Substitutions in a minibinder against an N-acetyltransferase domain

The site posed a problem of mixed chemistry: the target, an N-acetyltransferase domain-containing protein from Hyphomicrobiales, presented aromatic and aliphatic side chains among charged loops and exposed backbone. A binder had to cover the nonpolar patches without stranding the polar groups beside them. All structures and binding effects described here came from computation rather than measurement.

Target sequence: MTKILETERLTLRTFKAADAPLVAEYVGNWNVCSMLSRVPYPYTREMADQWIAGHAASPDITCAIDFEDAFVGCIGQDQEFGYWLAEPFWGKGIMTEAARAFVSFLFEEKGMHDLASGYKKDNTASGAVLQKCGFEVAGEGTLFCLAQDKQIERWEVTTNRHIWEKVRKDW

Starting 70-residue binder: MKRAFLTAEELLEAIEESEGEIDEKALKRLAFNALQGSENIKEWQEVYEILKEVSEEKGFNVYIIAYGIF

Predicted structure:
Amino acid sequence: MTKILETERLTLRTFKAADAPLVAEYVGNWNVCSMLSRVPYPYTREMADQWIAGHAASPDITCAIDFEDAFVGCIGQDQEFGYWLAEPFWGKGIMTEAARAFVSFLFEEKGMHDLASGYKKDNTASGAVLQKCGFEVAGEGTLFCLAQDKQIERWEVTTNRHIWEKVRKDW
Amino acid sequence: MKRAFLTAEELLEAIEESEGEIDEKALKRLAFNALQGSENIKEWQEVYEILKEVSEEKGFNVYIIAYGIF
Repeated sequence: MTKILETERLTLRTFKAADAPLVAEYVGNWNVCSMLSRVPYPYTREMADQWIAGHAASPDITCAIDFEDAFVGCIGQDQEFGYWLAEPFWGKGIMTEAARAFVSFLFEEKGMHDLASGYKKDNTASGAVLQKCGFEVAGEGTLFCLAQDKQIERWEVTTNRHIWEKVRKDW
Repeated sequence: MKRAFLTAEELLEAIEESEGEIDEKALKRLAFNALQGSENIKEWQEVYEILKEVSEEKGFNVYIIAYGIF
């Protein structure tokens, strides 16, 4: 386990095998799972174990989020910028704090020039986080929500280093 | 602009056309496209099984994309 960055309240770090029970519990919560696209439901402990074990060989950046020494969520960059937060920790500004720090890390330390993401049109909380990080609507599309077994409409959003440099002044 | 995603059949064809030379990064890109384009659980399962079989054969971990939690 390696610390990647810290914020006022948060530590972003690599995942460890011991995280798997809480990953399974948090993601296995329908209110979390149904807002994700590629997550099977029910989400099992074995799936969490396999997912965590796979990170060691992956070039993608996936961070566990600790809030006050408790593991609470995930943020990462693979094909898209993505995240989730355990339901008990919603509404505390945690994901905005994590996302702003992680976006800065991606632009400053990883040399990214632009980022892409998306959110289900009815997931306005996720949209608000992305907007606060400088993402702007670039279009719309669909995604397959595995937990709900259907295609859903989503906003497609992008940001870039130029936008980030402007908006970070207020962070 | 909507672009057709890879079906399970097209994913398999792309893998077979590589004649065993597909690397993990390339397979991951194809996998992401096909998983995102699934229209139901049955199609998702077909893609997943292809990815798992290829990943196990080559020692890759690409199938964990099917457990993506973003």

Every substitution was made in the binder. Each round was built on, and compared with, the best design so far, called the working design.

Round 1 combined Gln36→His + Phe70→Ile. Gln36, in helix 2, had grazed target Thr142, Phe144, Gln151 and Arg154, while the terminal Phe70 lay against target Cys74, Ile75, Gly76 and Gly82. Predicted affinity rose sharply, and both substitutions were kept. In a shifted pose, His36 hydrogen-bonded to target Ser37, packed against Arg38 and Leu143, and made backbone hydrogen bonds with Phe144 and Gln151. Ile70 met target Val27, Val39 and Trp51. A compact polar ring and a branched hydrocarbon plausibly suited these surroundings, although their contributions could not be separated.

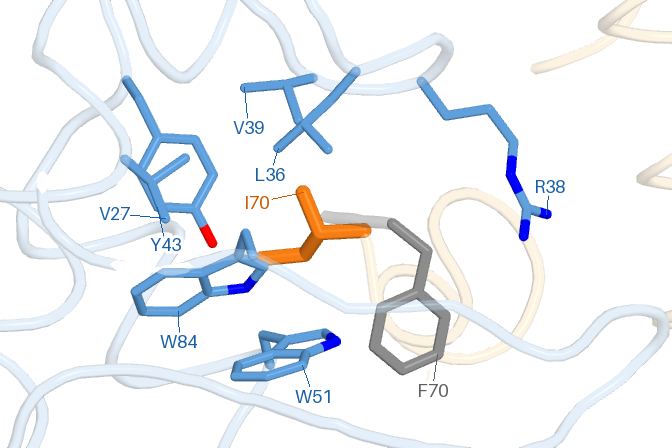
Phe70→Ile near target Val27, Val39 and Trp51, with the old side chain gray, the new one orange and target residues blue. Only one of the repeated predictions is pictured each time, with dashes for its possible hydrogen bonds; the text goes by what most predictions agree on, which may be fewer bonds.

Round 2 tested Ile64→Gln in helix 4, where isoleucine rested on target Gly54 and His55. Predicted affinity was essentially unchanged, and the working design stood. Glutamine retained that packing, reached target Ser58, and hydrogen-bonded to His55 and the Trp51 backbone. The new bonds may only have repaid the cost of taking an amide out of water.

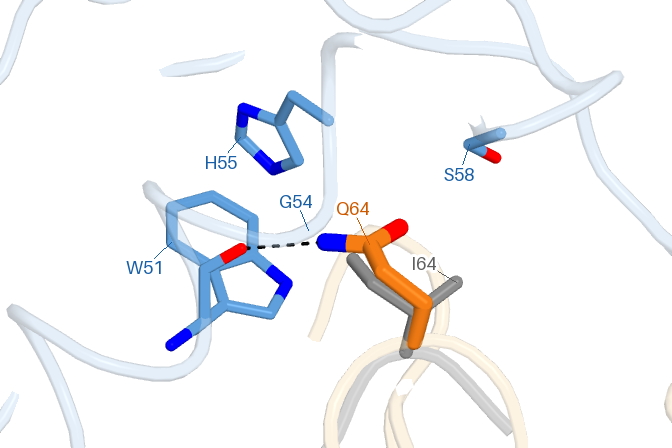
Ile64→Gln with target Trp51, Gly54, His55 and Ser58.

In round 3, Glu39→Ile replaced a loop residue at the fringe of target Phe144 and Gln151. The predicted effect was strongly negative, and no reliable binding pose emerged. The slight original contacts did not explain this; the loop may have needed a polar, water-facing residue.

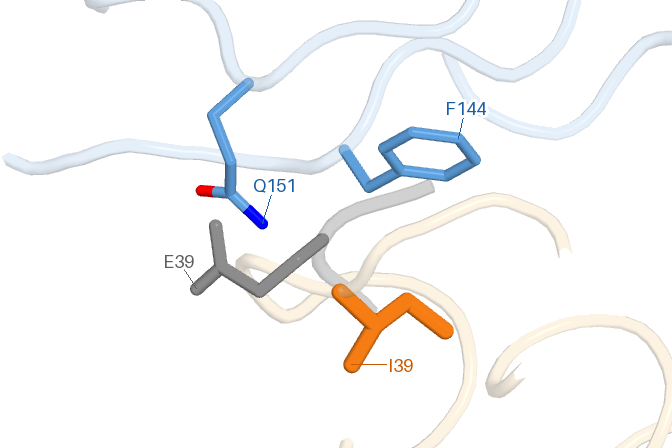
Glu39→Ile overlaid on the earlier pose, beside target Phe144 and Gln151.

Round 4 paired Phe32→Tyr + Ile69→Phe. Phe32, in helix 2, lay across target Gln79 and Glu80. Ile69, in the tail, contacted target Thr62, Gly76 and Gly82 and made a backbone hydrogen bond with Asp78. The pair was computed to be highly unfavorable, leaving the binder's placement uncertain. Both substitutions added bulk, so either might have crowded the interface.

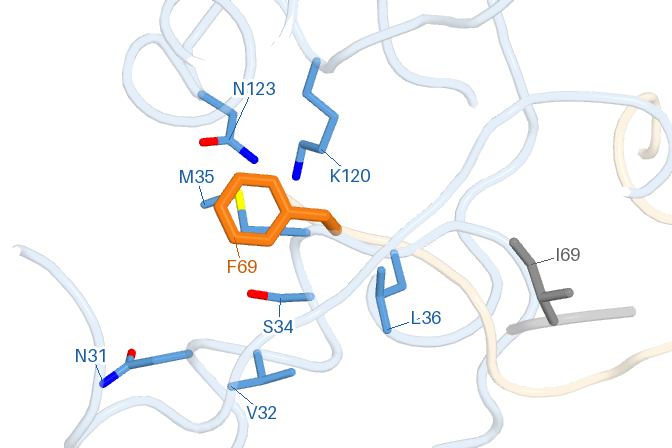
Ile69→Phe overlaid on the earlier pose, with target Val32, Met35, Leu36 and Lys120.

Round 5 introduced Arg3→Lys + Arg29→His. Arg3, in the N-terminal loop, formed a salt bridge with target Glu80, and Arg29, in helix 2, brushed target Gln79. Predicted affinity fell steeply. The pose moved, and Lys3 paired with target Glu156 but sat close to the like charge of Arg154; His29 remained peripheral. Repulsion may have contributed, as may the loss of packing by binder Phe5, Tyr67 and Ile70.

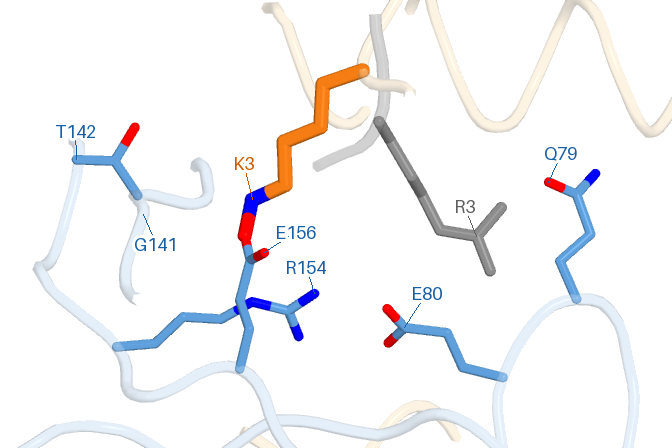
Arg3→Lys with target Glu80, Arg154 and Glu156.

Phe5→Tyr + Lys28→Tyr followed in round 6. Phe5 packed against target Thr142 and Leu143, and Lys28, in helix 2, was salt-bridged to target Asp60. The variant was expected to be a much weaker binder. In an altered pose, Tyr5 only skimmed target Gln79, while Tyr28 lay on target Ser58 and Pro59, hydrogen-bonding to the serine. Binder His36 lost its hold on target Ser37 and Leu143. A neutral ring could not replace the charge pair, one possible cause of the decline.

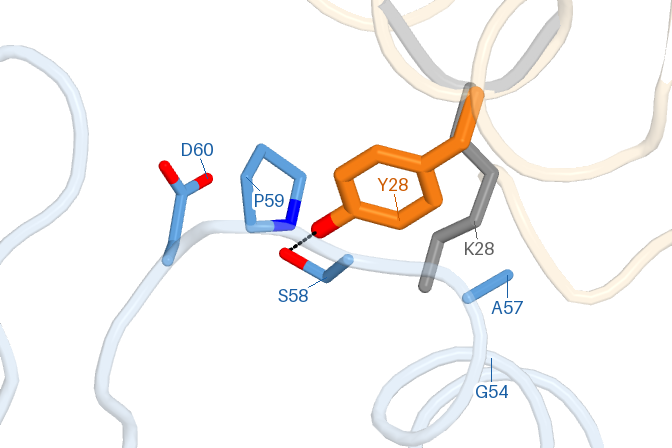
Lys28→Tyr near target Ser58, Pro59 and Asp60, with the old binder overlaid on the new pose.

Round 7 made Phe5→Leu + Ala66→Val, altering the ring on target Thr142 and Leu143 and a helix 4 residue whose backbone hydrogen-bonded to target Arg38. The predicted effect was markedly negative, with no dependable pose. Valine is bulkier than alanine and less suited to helices, so it may have disturbed that close approach, but the loss of the ring could also have mattered.

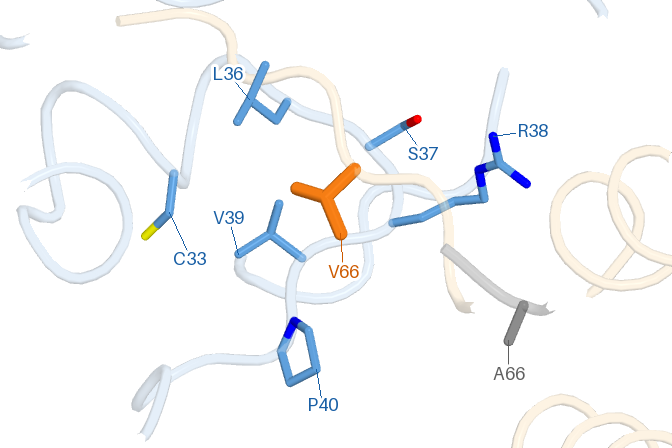
Ala66→Val overlaid on the earlier pose, beside target Ser37, Arg38, Val39 and Pro40.

Round 8 examined His36→Trp, at the residue linking target Ser37 and Arg38 with Leu143, Phe144 and Gln151. Predicted affinity dropped greatly, and the complex could not be modelled with confidence. The larger indole probably could not fit between these segments while preserving histidine's hydrogen bonds.

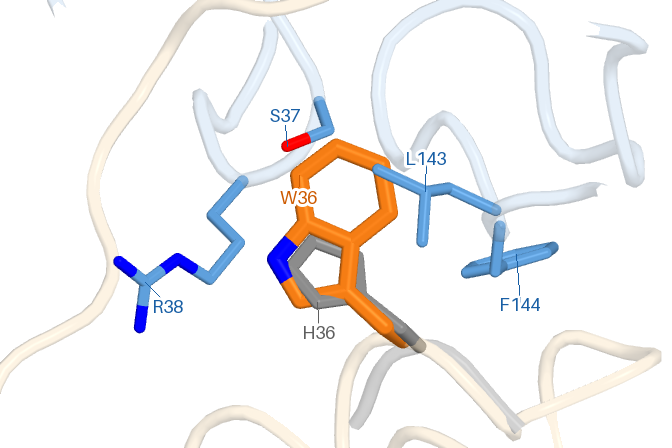
His36→Trp overlaid on the earlier pose, between target Ser37, Arg38, Leu143 and Phe144.

In round 9, Glu39→Leu revisited the loop position bordering target Phe144 and Gln151. The substitution was computed to be unfavorable, though less severely than isoleucine. Leucine remained just as marginal, and binder Phe5, Ile64 and Tyr67 lost packing despite some gains elsewhere. Both results suggested that a hydrocarbon here gave up glutamate's solvation without finding a surface to bury against.

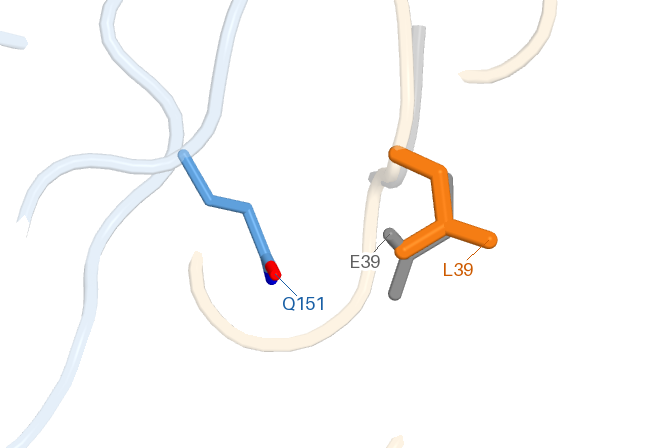
Glu39→Leu beside target Gln151.

Round 10 tested Arg3→Ile, removing the salt bridge to target Glu80. The predicted effect was positive, and this variant became the working design. Ile3 packed against target Leu143 and Arg154, and binder Lys2 gained a backbone hydrogen bond with target Glu156. Binder Phe5 gave up its packing on Leu143, and Tyr67 and Ile69 lost backbone hydrogen bonds. Nonpolar contact near a target arginine was apparently worth more than the charge pair, which water would have partly screened.

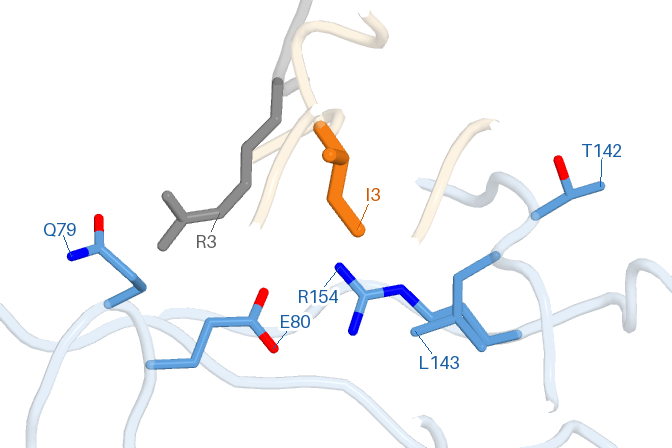
Arg3→Ile with target Glu80, Leu143 and Arg154.

Round 11 combined Lys2→Phe + Ile3→Ala, changing the residues that engaged target Glu156 and the Leu143–Arg154 patch, respectively. Predicted affinity fell substantially. Phe2 still touched Glu156 but lacked the backbone hydrogen bond, and Ala3 made no persistent contact. Alanine was probably too short for the patch, although the loss at position 2 may have shared the blame.

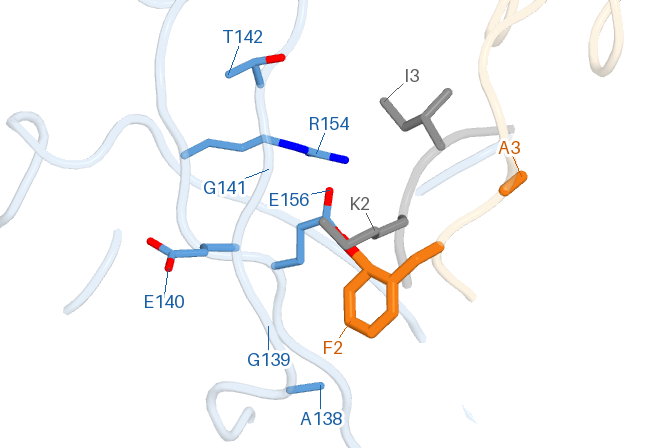
Lys2→Phe + Ile3→Ala with target Thr142, Arg154 and Glu156.

Round 12 brought Glu24→Tyr + Gly68→Ser. Glu24, in helix 2, scarcely reached target Ala57, whereas the Gly68 backbone hydrogen-bonded to target Trp51. A far weaker binder was expected from this pair. Tyr24 found no lasting partner, Ser68 bonded to target Asp78 instead, and the pose changed, stripping binder Lys2 and Ile3 of key contacts. The tail may have needed a backbone conformation that glycine adopts most easily, though serine was not tested alone.

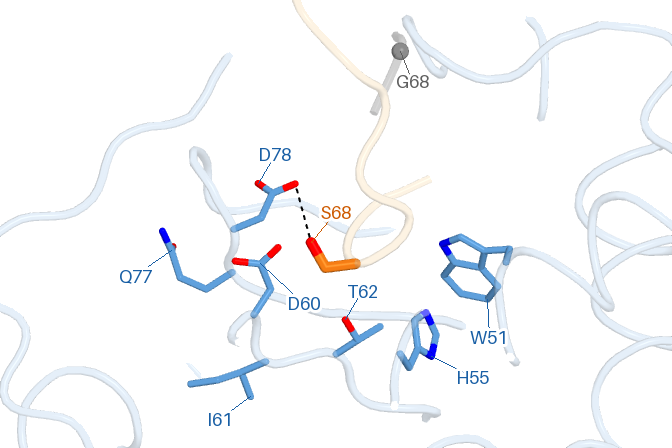
Gly68→Ser near target Trp51 and Asp78, with the old binder overlaid on the new pose.

In round 13, Phe5→Lys replaced a ring that by then only brushed target Thr142, Leu143 and Gln151. The substitution was computed to be strongly unfavorable, and no credible pose was found. Such light contacts did not account for the loss; phenylalanine may have helped position the binder's own N-terminal segment.

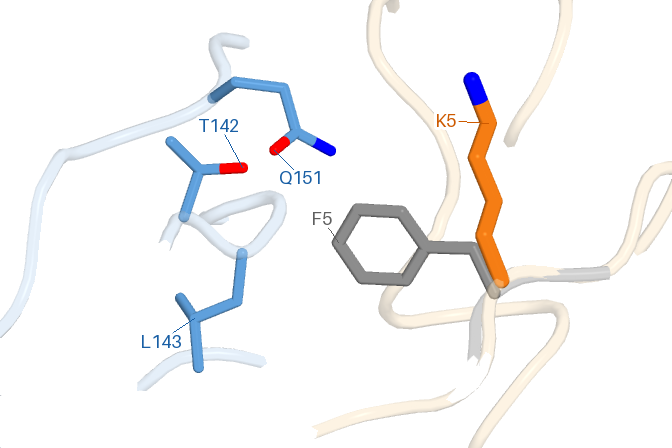
Phe5→Lys overlaid on the earlier pose, near target Thr142, Leu143 and Gln151.

Round 14 paired Lys2→Arg + Phe32→Met, at the residues lying against target Glu156 and across target Gln79 and Glu80, respectively. Predicted affinity declined sharply. Arg2 hardly reached Glu156, Met32 kept only Gln79, and binder Ile3 came away from its patch. Preserving charge and hydrophobicity seemed insufficient without the original shapes, but neither substitution was isolated.

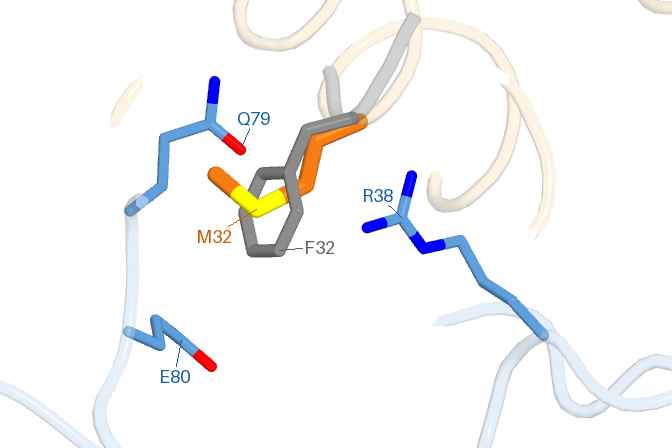
Phe32→Met with target Arg38, Gln79 and Glu80.

Round 15 tested Ser38→Ala + Ile64→Gln. Loop residue Ser38 packed against target Phe144 and made a backbone hydrogen bond with Gln151; Ile64 covered target Trp51, Gly54 and His55. The predicted effect was about neutral, and the working design was retained. Ala38 reproduced serine's contacts, suggesting that the hydroxyl was dispensable, and Gln64 again hydrogen-bonded to His55 and the Trp51 backbone.

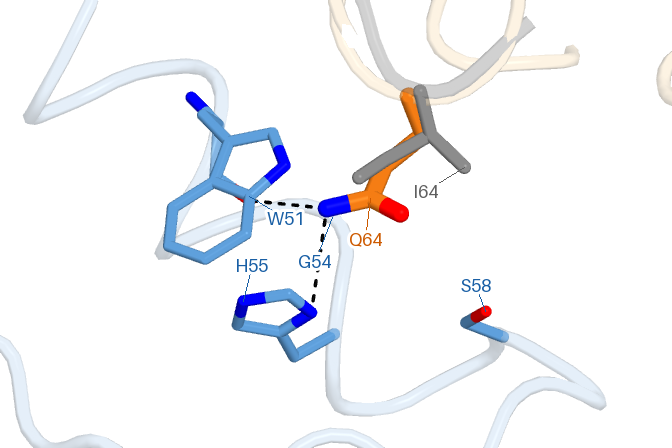
Ile64→Gln with target Trp51, Gly54, His55 and Ser58.

Lys28→Leu, in round 16, replaced the side chain that hydrogen-bonded to target Ser58 and formed a salt bridge with Asp60. The predicted effect was severely negative, and the binder had no well-defined placement. Leucine could make neither interaction. Together with the earlier tyrosine variant, this suggested that the positive charge mattered here.

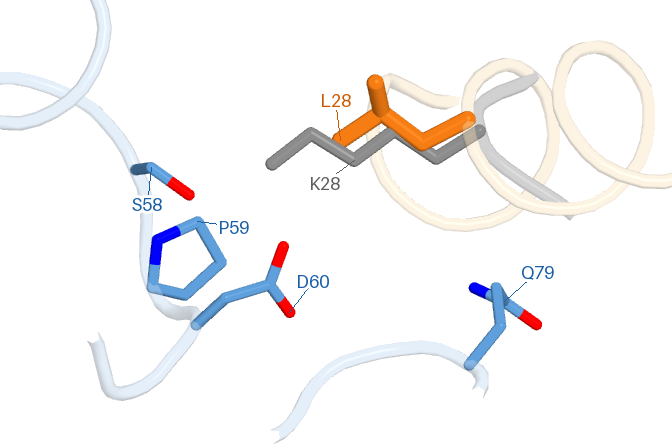
Lys28→Leu overlaid on the earlier pose, beside target Ser58, Pro59 and Asp60.

Round 17 made Ile69→Gln, where isoleucine nestled against target Gly76 and Asp78. The variant was expected to be a considerably weaker binder, and its pose was unresolved. As the phenylalanine-containing variant had also fared poorly, this position may have required both the compact shape and the nonpolar character of isoleucine.

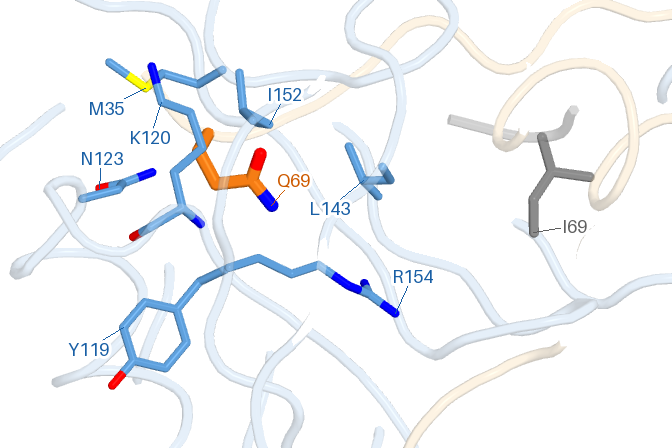
Ile69→Gln overlaid on the earlier pose, with target Met35, Tyr119, Lys120 and Asn123.

The best design overall was that of round 10, carrying Arg3→Ile + Gln36→His + Phe70→Ile. Its predicted affinity was far above that of the starting binder, and its interface was modelled confidently.

Final sequence: MKIAFLTAEELLEAIEESEGEIDEKALKRLAFNALHGSENIKEWQEVYEILKEVSEEKGFNVYIIAYGII

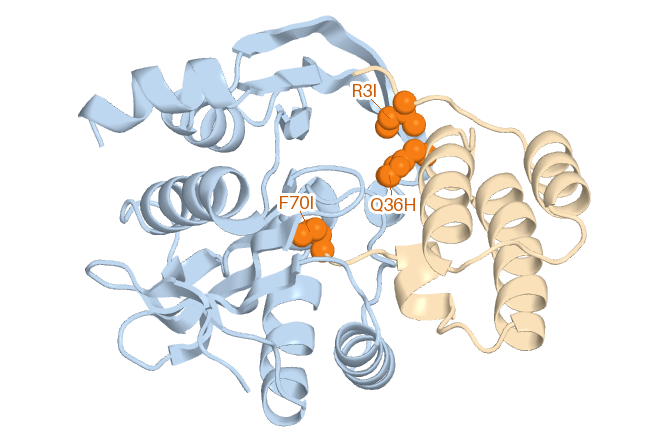
The final complex, with the target pale blue, the binder pale orange and side chains that differ from the start as orange spheres.

The predictions favored a binder with histidine at position 36, bridging target Ser37 and the Leu143–Phe144 strand; lysine at 28, facing target Ser58 and Asp60; and isoleucine at 3, on target Leu143 and Arg154. They also favored compact nonpolar residues in the tail, with Ile69 against target Gly76 and Asp78 and Ile70, in the final model, against Gly82 and Tyr83. Binder Trp44 on target Phe144 and Leu146, Tyr67 on Pro40 and Ile41 on Asp149 completed much of the interface but were never varied.

Position 64 tolerated isoleucine or glutamine, and position 38 serine or alanine, without predicted gain. The predictions argued against a bulky ring at 36, loss of the charge at 28, hydrocarbons at 39, lysine in place of Phe5 and glutamine at 69. On the weaker evidence of paired substitutions, they also favored retaining binder Lys2, Phe32, Ala66 and Gly68.